A nanobody against a DUF2283 domain protein

The target was a DUF2283 domain-containing protein from Halobacteroidaceae.

Target sequence: MMEIEFKVKVTYDQEADLGYIYLAEICEGEVEYSIKVEDKVLDFDGEGRLLGIEFLDGKAGLPKSLISKLEGEK

Starting nanobody binder, numbered sequentially along the chain: QVQLVESGGGLVQAGGSLRLSCAASGSISSPLRTGWYRQAPGKQRELVATILNAGRTIYADSVKGRFTISRDNAKNTVYLQMNSLKPEDTAVYYCRHSVFEDGYLTDYWGQGTQVTVSS

Backbone model:
């Protein structure tokens, strides 16, 4: 089993309750297609690699640990 | 510098139709997502319809079969054809354009247009 850790960026729009988790740098890769699964939209490149995930119901759908950090947890 | 302007809202009887338009002004790249959200008083803003990259459309279950989203890329305009309107469709409708800028998904929102459906 191989294990690595890396940092991802998470953004949240409070007015629209929209979240986004960046799993890769997207500035050079363009999203080719997207698939909706429940309240989430998965963004893929042209090779089928997952680039990021949008949360259409951010507070309900984002992991609880991330919600705590977004709300200014210590 | 980028502005979205919605039009086509108004008062309509139940069973009627409206066509919303959202025109983008300023320099905006091809959006990743172009769509419509709505917000009724006291409620959270919710998805109505969106066009994903590569043209696939998503609709909220409550509007499937009644609403149709379309886009004219040459005019930077997105449309929402709303048929068989119900009082439950009453809300402020907001246009959303999302683009990748400086490594982030940036959302642009219009100011909203009121749709009121009387019974």
């Amino acid at each position: 089993m191989m294990e690595i850790e890396f940092k991802v960026k998470v953004t949240y729009d409070q007015e629209a309750d929209l979240g986004y988790i960046y799993l890769a740098e997207i500035c050079e890769g363009e999203v080719e297609y997207s698939i909706k699964v429940e309240d989430k939209v998965l963004d893929f490149d042209g090779e089928g690699r997952l680039l990021g995930i949008e949360f259409l119901d951010g507070k309900a759908g984002l992991p609880k640990s991330l919600i705590s950090k977004l709300e200014g947890e210590k | 510098q980028v502005q979205l302007v919605e039009s086509g809202g108004g008062l309509v009887q139940a069973g009627g139709s409206l066509r919303l338009s959202c025109a983008a002004s300023g320099s905006i790249s091809s959006p990743l997502r172009t769509g419509w959200y709505r917000q009724a008083p006291g409620k959270q803003r919710e998805l109505v319809a969106t066009i994903l990259n590569a043209g696939r459309t998503i609709y909220a279950d409550s509007v499937k079969g009644r609403f149709t989203i379309s886009r004219d890329n040459a005019k930077n305009t997105v449309y929402l054809q709303m048929n068989s309107l119900k009082p439950e469709d009453t809300a402020v409708y907001y246009c959303r354009h999302s683009v990748f800028e400086d490594g982030y998904l940036t959302d642009y929102w219009g100011q909203g247009t009121q749709v009121t459906v009387s019974s």

All structures and effects on binding described here were computational predictions, not measurements.

Swapping in Leu32Tyr in CDR1 and Leu105Val in CDR3 left the nanobody a weaker predicted binder. Leu32 had rested against the target's Val31, while Leu105 had packed on the target's Tyr20 and made a backbone hydrogen bond to its Tyr22. The mutant could not be placed reliably, so neither swap could be singled out. The starting design remained the template, the best design so far.

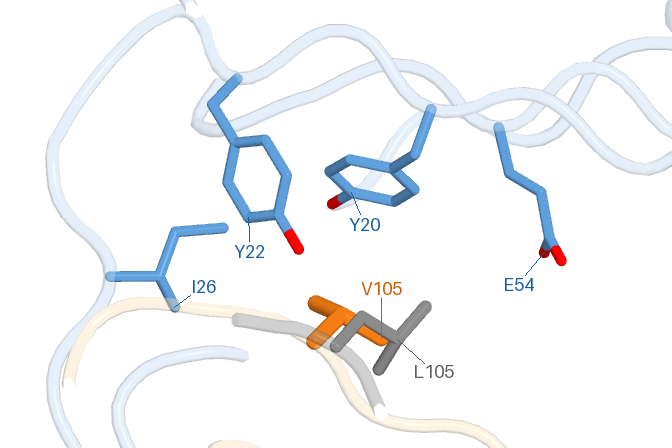
Leu105Val near target Tyr20, Tyr22, Ile26 and Glu54, with the old side chain in gray, the new one in orange and target residues in blue. Here and below, any dashes link polar atoms that lie close in one sampled model; the discussion ignores those that don't recur across predictions.

Under Arg33Asn in CDR1 and Gly103Ile in CDR3, predicted affinity went down. Arg33 had formed salt bridges with the target's Asp43 and Glu54, which a short, neutral asparagine could not reproduce. Gly103 had only grazed the target's Tyr22. Losing the charge was a plausible cause, but the swaps came together and the binding geometry was uncertain.

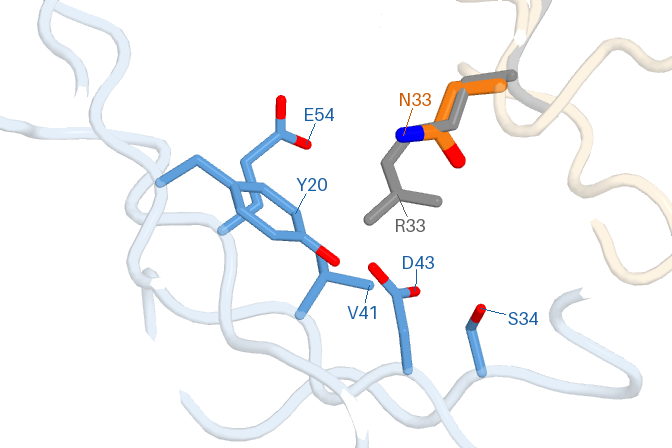
Arg33Asn, laid onto the template's pose, near target Val41, Asp43 and Glu54.

Introducing Arg56Ile into CDR2 raised predicted affinity. Both side chains only brushed the target's Ser34, so the contacts did not explain the gain. Removing a positive charge near the target's Lys36 may have helped. This mutant became the template.

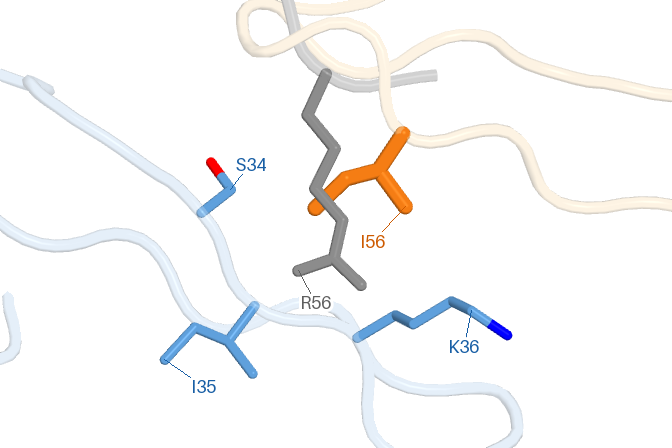
Arg56Ile beside target Ser34, Ile35 and Lys36.

In the mutant with Leu32Asn in CDR1 and Glu101Arg in CDR3, modelled recognition was better. Asn32 made less contact with the target's Val31 than leucine had, and position 101 had no lasting contact before or after. Elsewhere, the binder's Leu47 gained packing on target Leu56, its Thr57 a backbone hydrogen bond to target Lys36, and its Phe100 contact with target Asp43, although its Arg33 lost packing on target Glu54. The interface seemed to have resettled, and both swaps were carried forward.

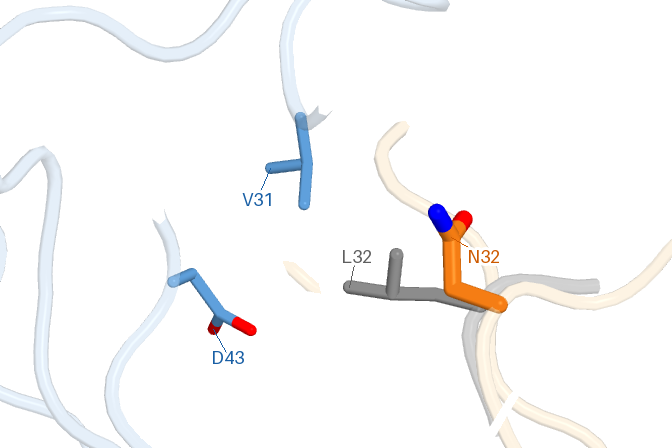
Leu32Asn near target Val31 and Asp43.

Swapping in Phe100Tyr in CDR3 made a far weaker predicted binder. Phenylalanine had sat among the target's Tyr20, Ile26, Val31 and Asp43. Tyrosine kept the first three contacts and hydrogen-bonded to Tyr20 and Asp43, but the binder's Ile56 and Thr57 lost target Lys36, and its Leu47 lost target Leu56. Accommodating the hydroxyl may have shifted the binder at the expense of these distant contacts.

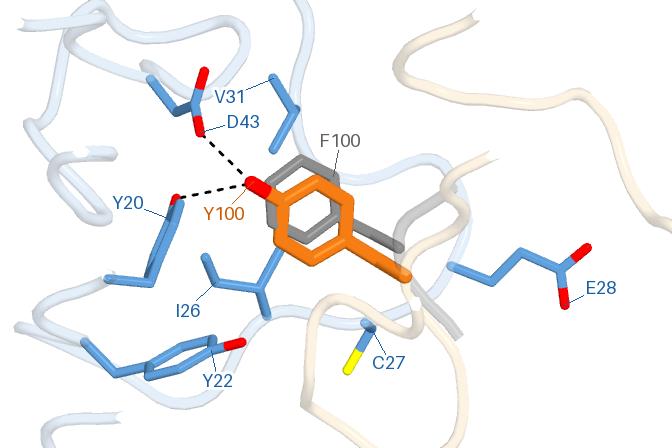
Phe100Tyr among target Tyr20, Ile26, Val31 and Asp43.

With Leu105Met, computed affinity fell. Methionine preserved the packing on target Tyr20 and the backbone bond to target Tyr22, but no longer touched target Glu54. The binder's Tyr104 also lost its hydrogen bond to target Lys9 and its packing on target Thr11, and Thr57 lost its bond to target Lys36. Leucine's branched shape perhaps seated the loop better than a flexible chain of similar size.

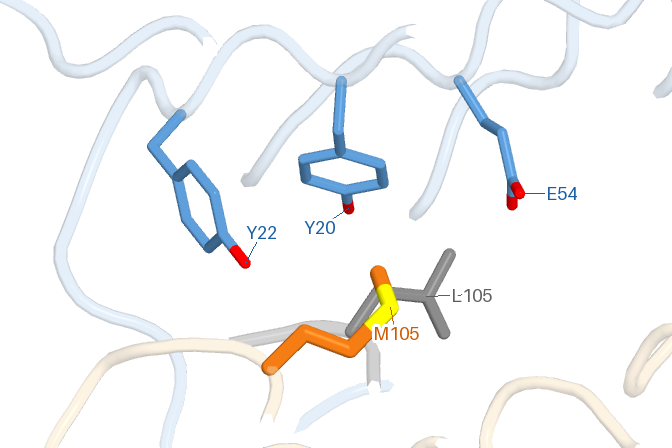
Leu105Met beside target Tyr20, Tyr22 and Glu54.

Introducing Gly103Tyr and Asp107Glu into CDR3 sharply lowered predicted affinity. Gly103 had lain at the edge of the target's Tyr22 and Ile26, and Asp107 near the like-charged target Asp13. No dependable pose emerged. A large ring might have crowded the loop, or the longer acid might have worsened the repulsion, but the two effects were not separated.

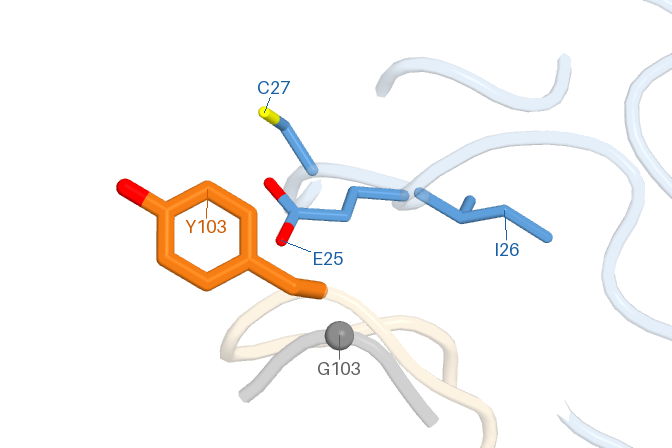
Gly103Tyr near target Glu25, Ile26 and Cys27.

In the mutant combining Thr57Val in CDR2 with Phe100Tyr, predicted recognition was much poorer. Val57 lacked threonine's backbone bond to target Lys36, and Tyr100 again hydrogen-bonded to target Tyr20 and Asp43. The binder's Leu47 and Ile56 lost their packing as before, and its Arg96 lost packing on target Leu18. Since Phe100Tyr alone had fared very badly and broken the same backbone bond, little could be concluded about valine.

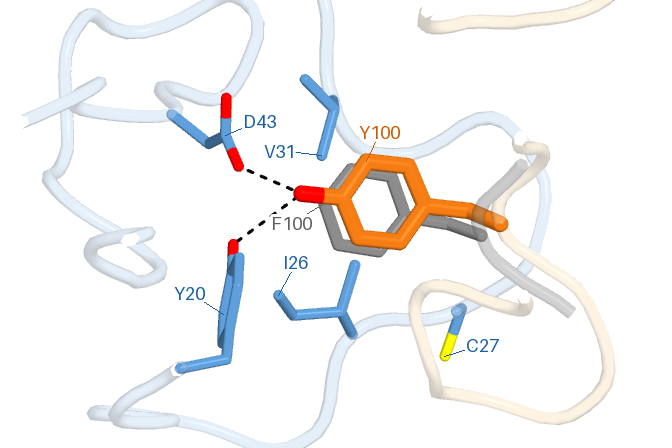
Phe100Tyr, in the mutant also carrying Thr57Val, among target Tyr20, Ile26, Val31 and Asp43.

Swapping in Phe100Thr weakened predicted binding. The small side chain kept target Ile26 but traded Tyr20, Val31 and Asp43 for the target's Cys27 and Glu28. The binder's Asn53 and Gly103 gained hydrogen bonds to the target backbone, yet the contacts with target Lys36 and Leu56 disappeared again. Together with the tyrosine results, this suggested that the site suited a large ring without a polar tip.

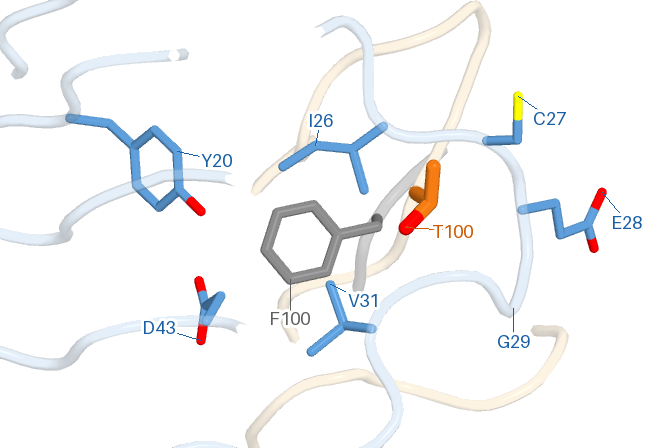
Phe100Thr near target Tyr20, Ile26, Cys27, Glu28 and Val31.

Under Ile58Arg in CDR2, expected affinity dropped. Isoleucine had packed against the target's Lys36 and Leu56. In the mutant the binder sat differently, with arginine forming a salt bridge to target Asp57 and a hydrogen bond to the backbone of target Leu56. These polar bonds apparently did not make up for the original arrangement and its nonpolar packing.

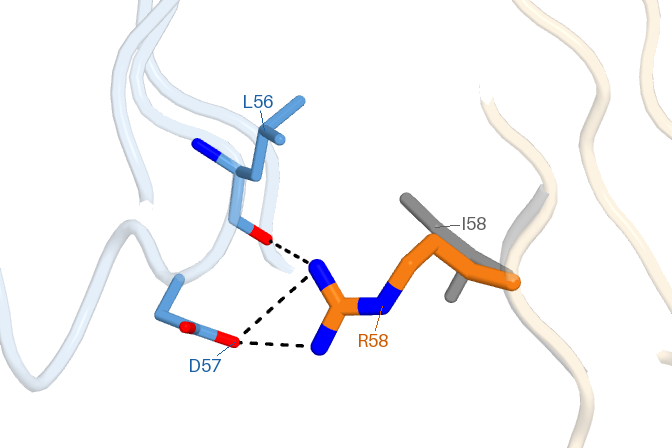
Ile58Arg near target Leu56 and Asp57, with the old binder laid onto the new pose.

Introducing Arg96Gly into CDR3 greatly reduced predicted affinity. Arginine had done two jobs, packing on target Leu18 and pairing its charge with target Glu54. Glycine could do neither, and the mutant found no convincing placement. The position therefore seemed to need a substantial side chain.

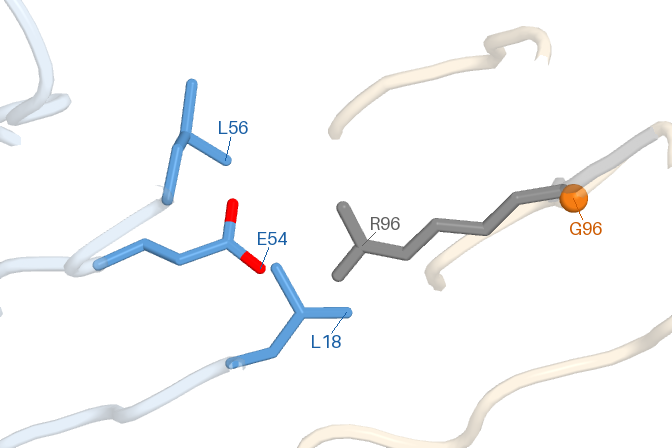
Arg96Gly, laid onto the template's pose, near target Leu18, Glu54 and Leu56.

In the Ser98Gly mutant, predicted recognition improved. This CDR3 position had no persistent contact with the target in either form, so any benefit was presumably indirect. Glycine permits backbone angles that other residues disfavor, which might have helped the loop settle. The swap joined the template.

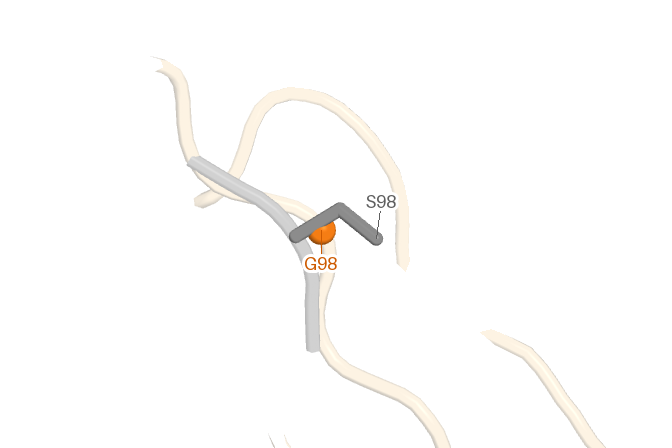
Ser98Gly, with no target residue close enough to be drawn.

Swapping in Arg33Lys and Arg96Tyr left an about equally good predicted binder. The arginines' salt bridges to target Asp43 and Glu54 were gone, and the binder adopted another pose. Lys33 hydrogen-bonded to the backbone of target Ala16, Asp17 and Leu56, both new residues packed on target Leu18, and Tyr96 also touched Ala16. This looked like an alternative way to bind, so it did not show that the arginines were dispensable in the original pose. The template was retained.

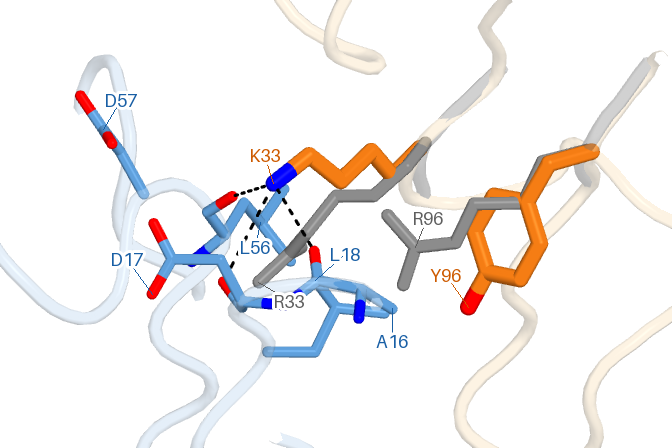
Arg33Lys and Arg96Tyr near target Ala16, Asp17, Leu18 and Leu56, with the old binder laid onto the new pose.

With Thr34Met in CDR1 and Tyr104Gly in CDR3, computed affinity went up. Position 34 made no regular contact in either form. Tyr104 had packed on and hydrogen-bonded to target Lys9, whereas Gly104 formed a backbone-to-backbone hydrogen bond with target Ile26. The binder's Ser29 also gained a bond to target Glu28, though Arg33 and Leu105 lost packing on target Val41 and Glu54, respectively. Glycine may have let the loop approach more closely, but neither swap was tested alone. Both entered the template.

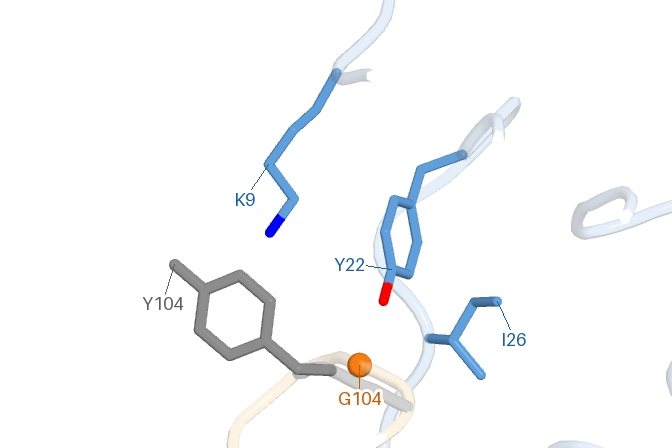
Tyr104Gly near target Lys9, Tyr22 and Ile26.

Introducing Asp102Gly into CDR3 kept predicted affinity about the same. Neither residue engaged the target consistently. New packing of the binder's Arg33 on target Val41 and its Leu52 on target Ser34 brought no clear advantage, and the swap was not kept.

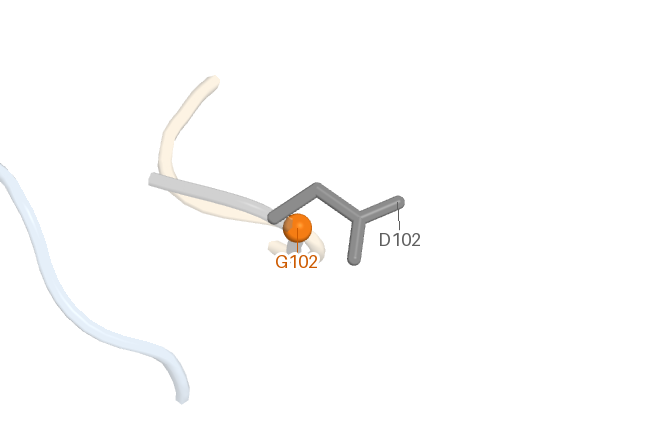
Asp102Gly, with no target residue near enough to show.

In the mutant with Gly104Asp and Leu105Arg, modelled recognition was far poorer. Asp104 formed a salt bridge with target Lys9, and Arg105 added one with target Glu54 while keeping leucine's contacts with target Tyr20 and Tyr22. However, the backbone bond to target Ile26 was lost, as was the bond from the binder's Ser29 to target Glu28. Salt bridges carry a cost in shedding water, and these two apparently did not compensate for the lost hydrogen bonds.

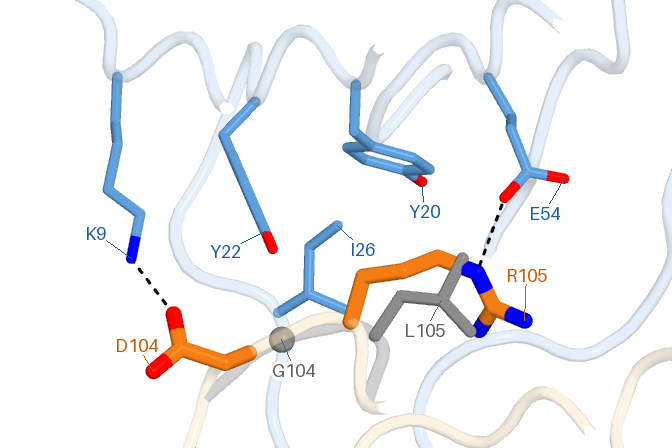
Gly104Asp and Leu105Arg near target Lys9, Tyr20, Tyr22, Ile26 and Glu54.

Swapping in Ile28Thr in CDR1 left predicted binding essentially unchanged. Neither side chain held a contact with the target, which probably explained the tolerance. The binder's Arg33 regained packing on target Val41, but the template stayed as it was.

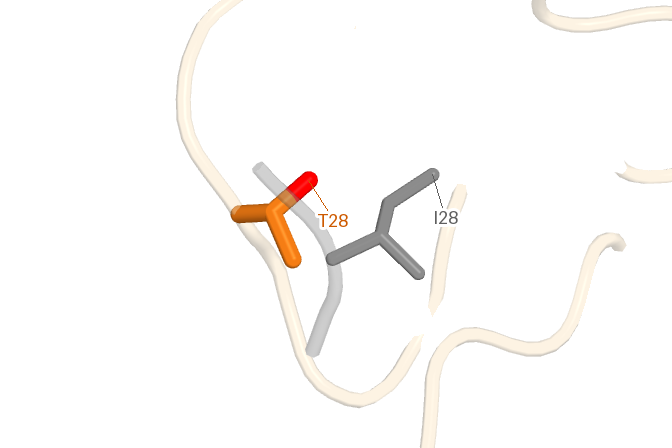
Ile28Thr, with no target residue close enough to appear.

Under Ser29Tyr in CDR1 and Leu105Phe, predicted affinity declined. Tyr29 lost serine's hydrogen bond to target Glu28. Phe105 kept the contacts with target Tyr20 and Tyr22 and added packing on target Glu54, but the neighboring Gly104 lost its backbone bond to target Ile26. Either larger side chain could have disturbed the fit.

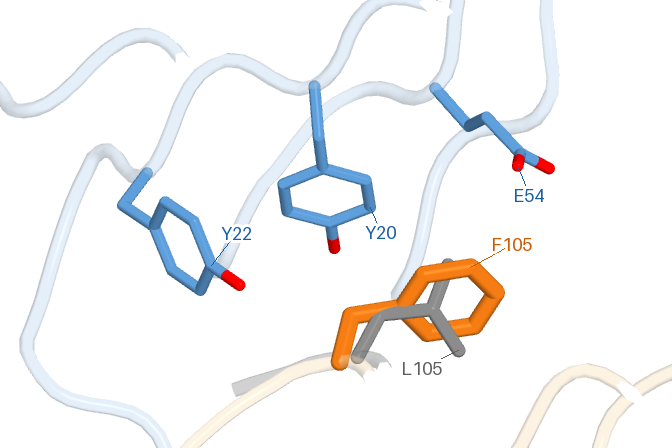
Leu105Phe beside target Tyr20, Tyr22 and Glu54.

The best design overall carried Leu32Asn, Thr34Met, Arg56Ile, Ser98Gly, Glu101Arg and Tyr104Gly. It was predicted to bind far better than the starting nanobody, although confidence in its modelled interface was only moderate.

Its sequence was: QVQLVESGGGLVQAGGSLRLSCAASGSISSPNRMGWYRQAPGKQRELVATILNAGITIYADSVKGRFTISRDNAKNTVYLQMNSLKPEDTAVYYCRHGVFRDGGLTDYWGQGTQVTVSS

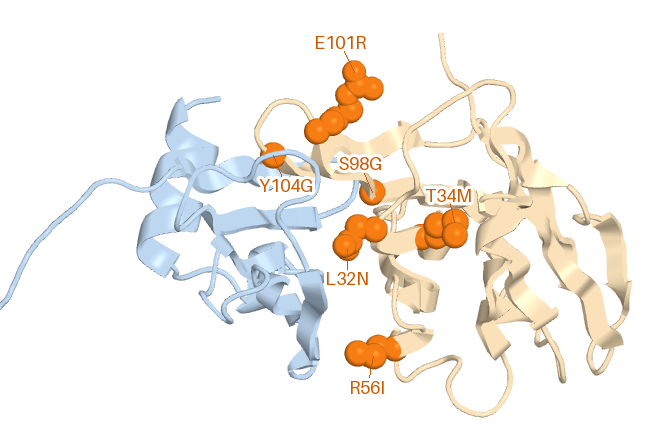
The whole final complex, with the target in pale blue, the binder in pale orange and side chains that differ from the start as orange spheres.

Against this target, the predictions favored a nonpolar ring, Phe100, among the target's Tyr20, Ile26 and Val31, with a branched Leu105 against target Tyr20. In this pose they favored long, positive side chains at binder positions 33 and 96, facing the target's acidic Asp43 and Glu54. In CDR2 they preferred isoleucine to arginine at positions 56 and 58, beside target Lys36. Framework residues Tyr37, Leu47 and Trp109 completed the packing on target Ala16, Leu18 and Leu56, though they were never varied.

The predictions also favored glycine at binder position 98 and, with less certainty, at 104, along with backbone hydrogen bonds from binder positions 57, 104 and 105 to target Lys36, Ile26 and Tyr22. Binder positions 28 and 102 tolerated the swaps tried. The changes to avoid were a hydroxyl-bearing residue at 100, removal of the side chain at 96, replacement of Leu105 and, tentatively, bulk at 103. New salt bridges or hydrogen bonds were generally not favored when they came at the cost of the existing fit.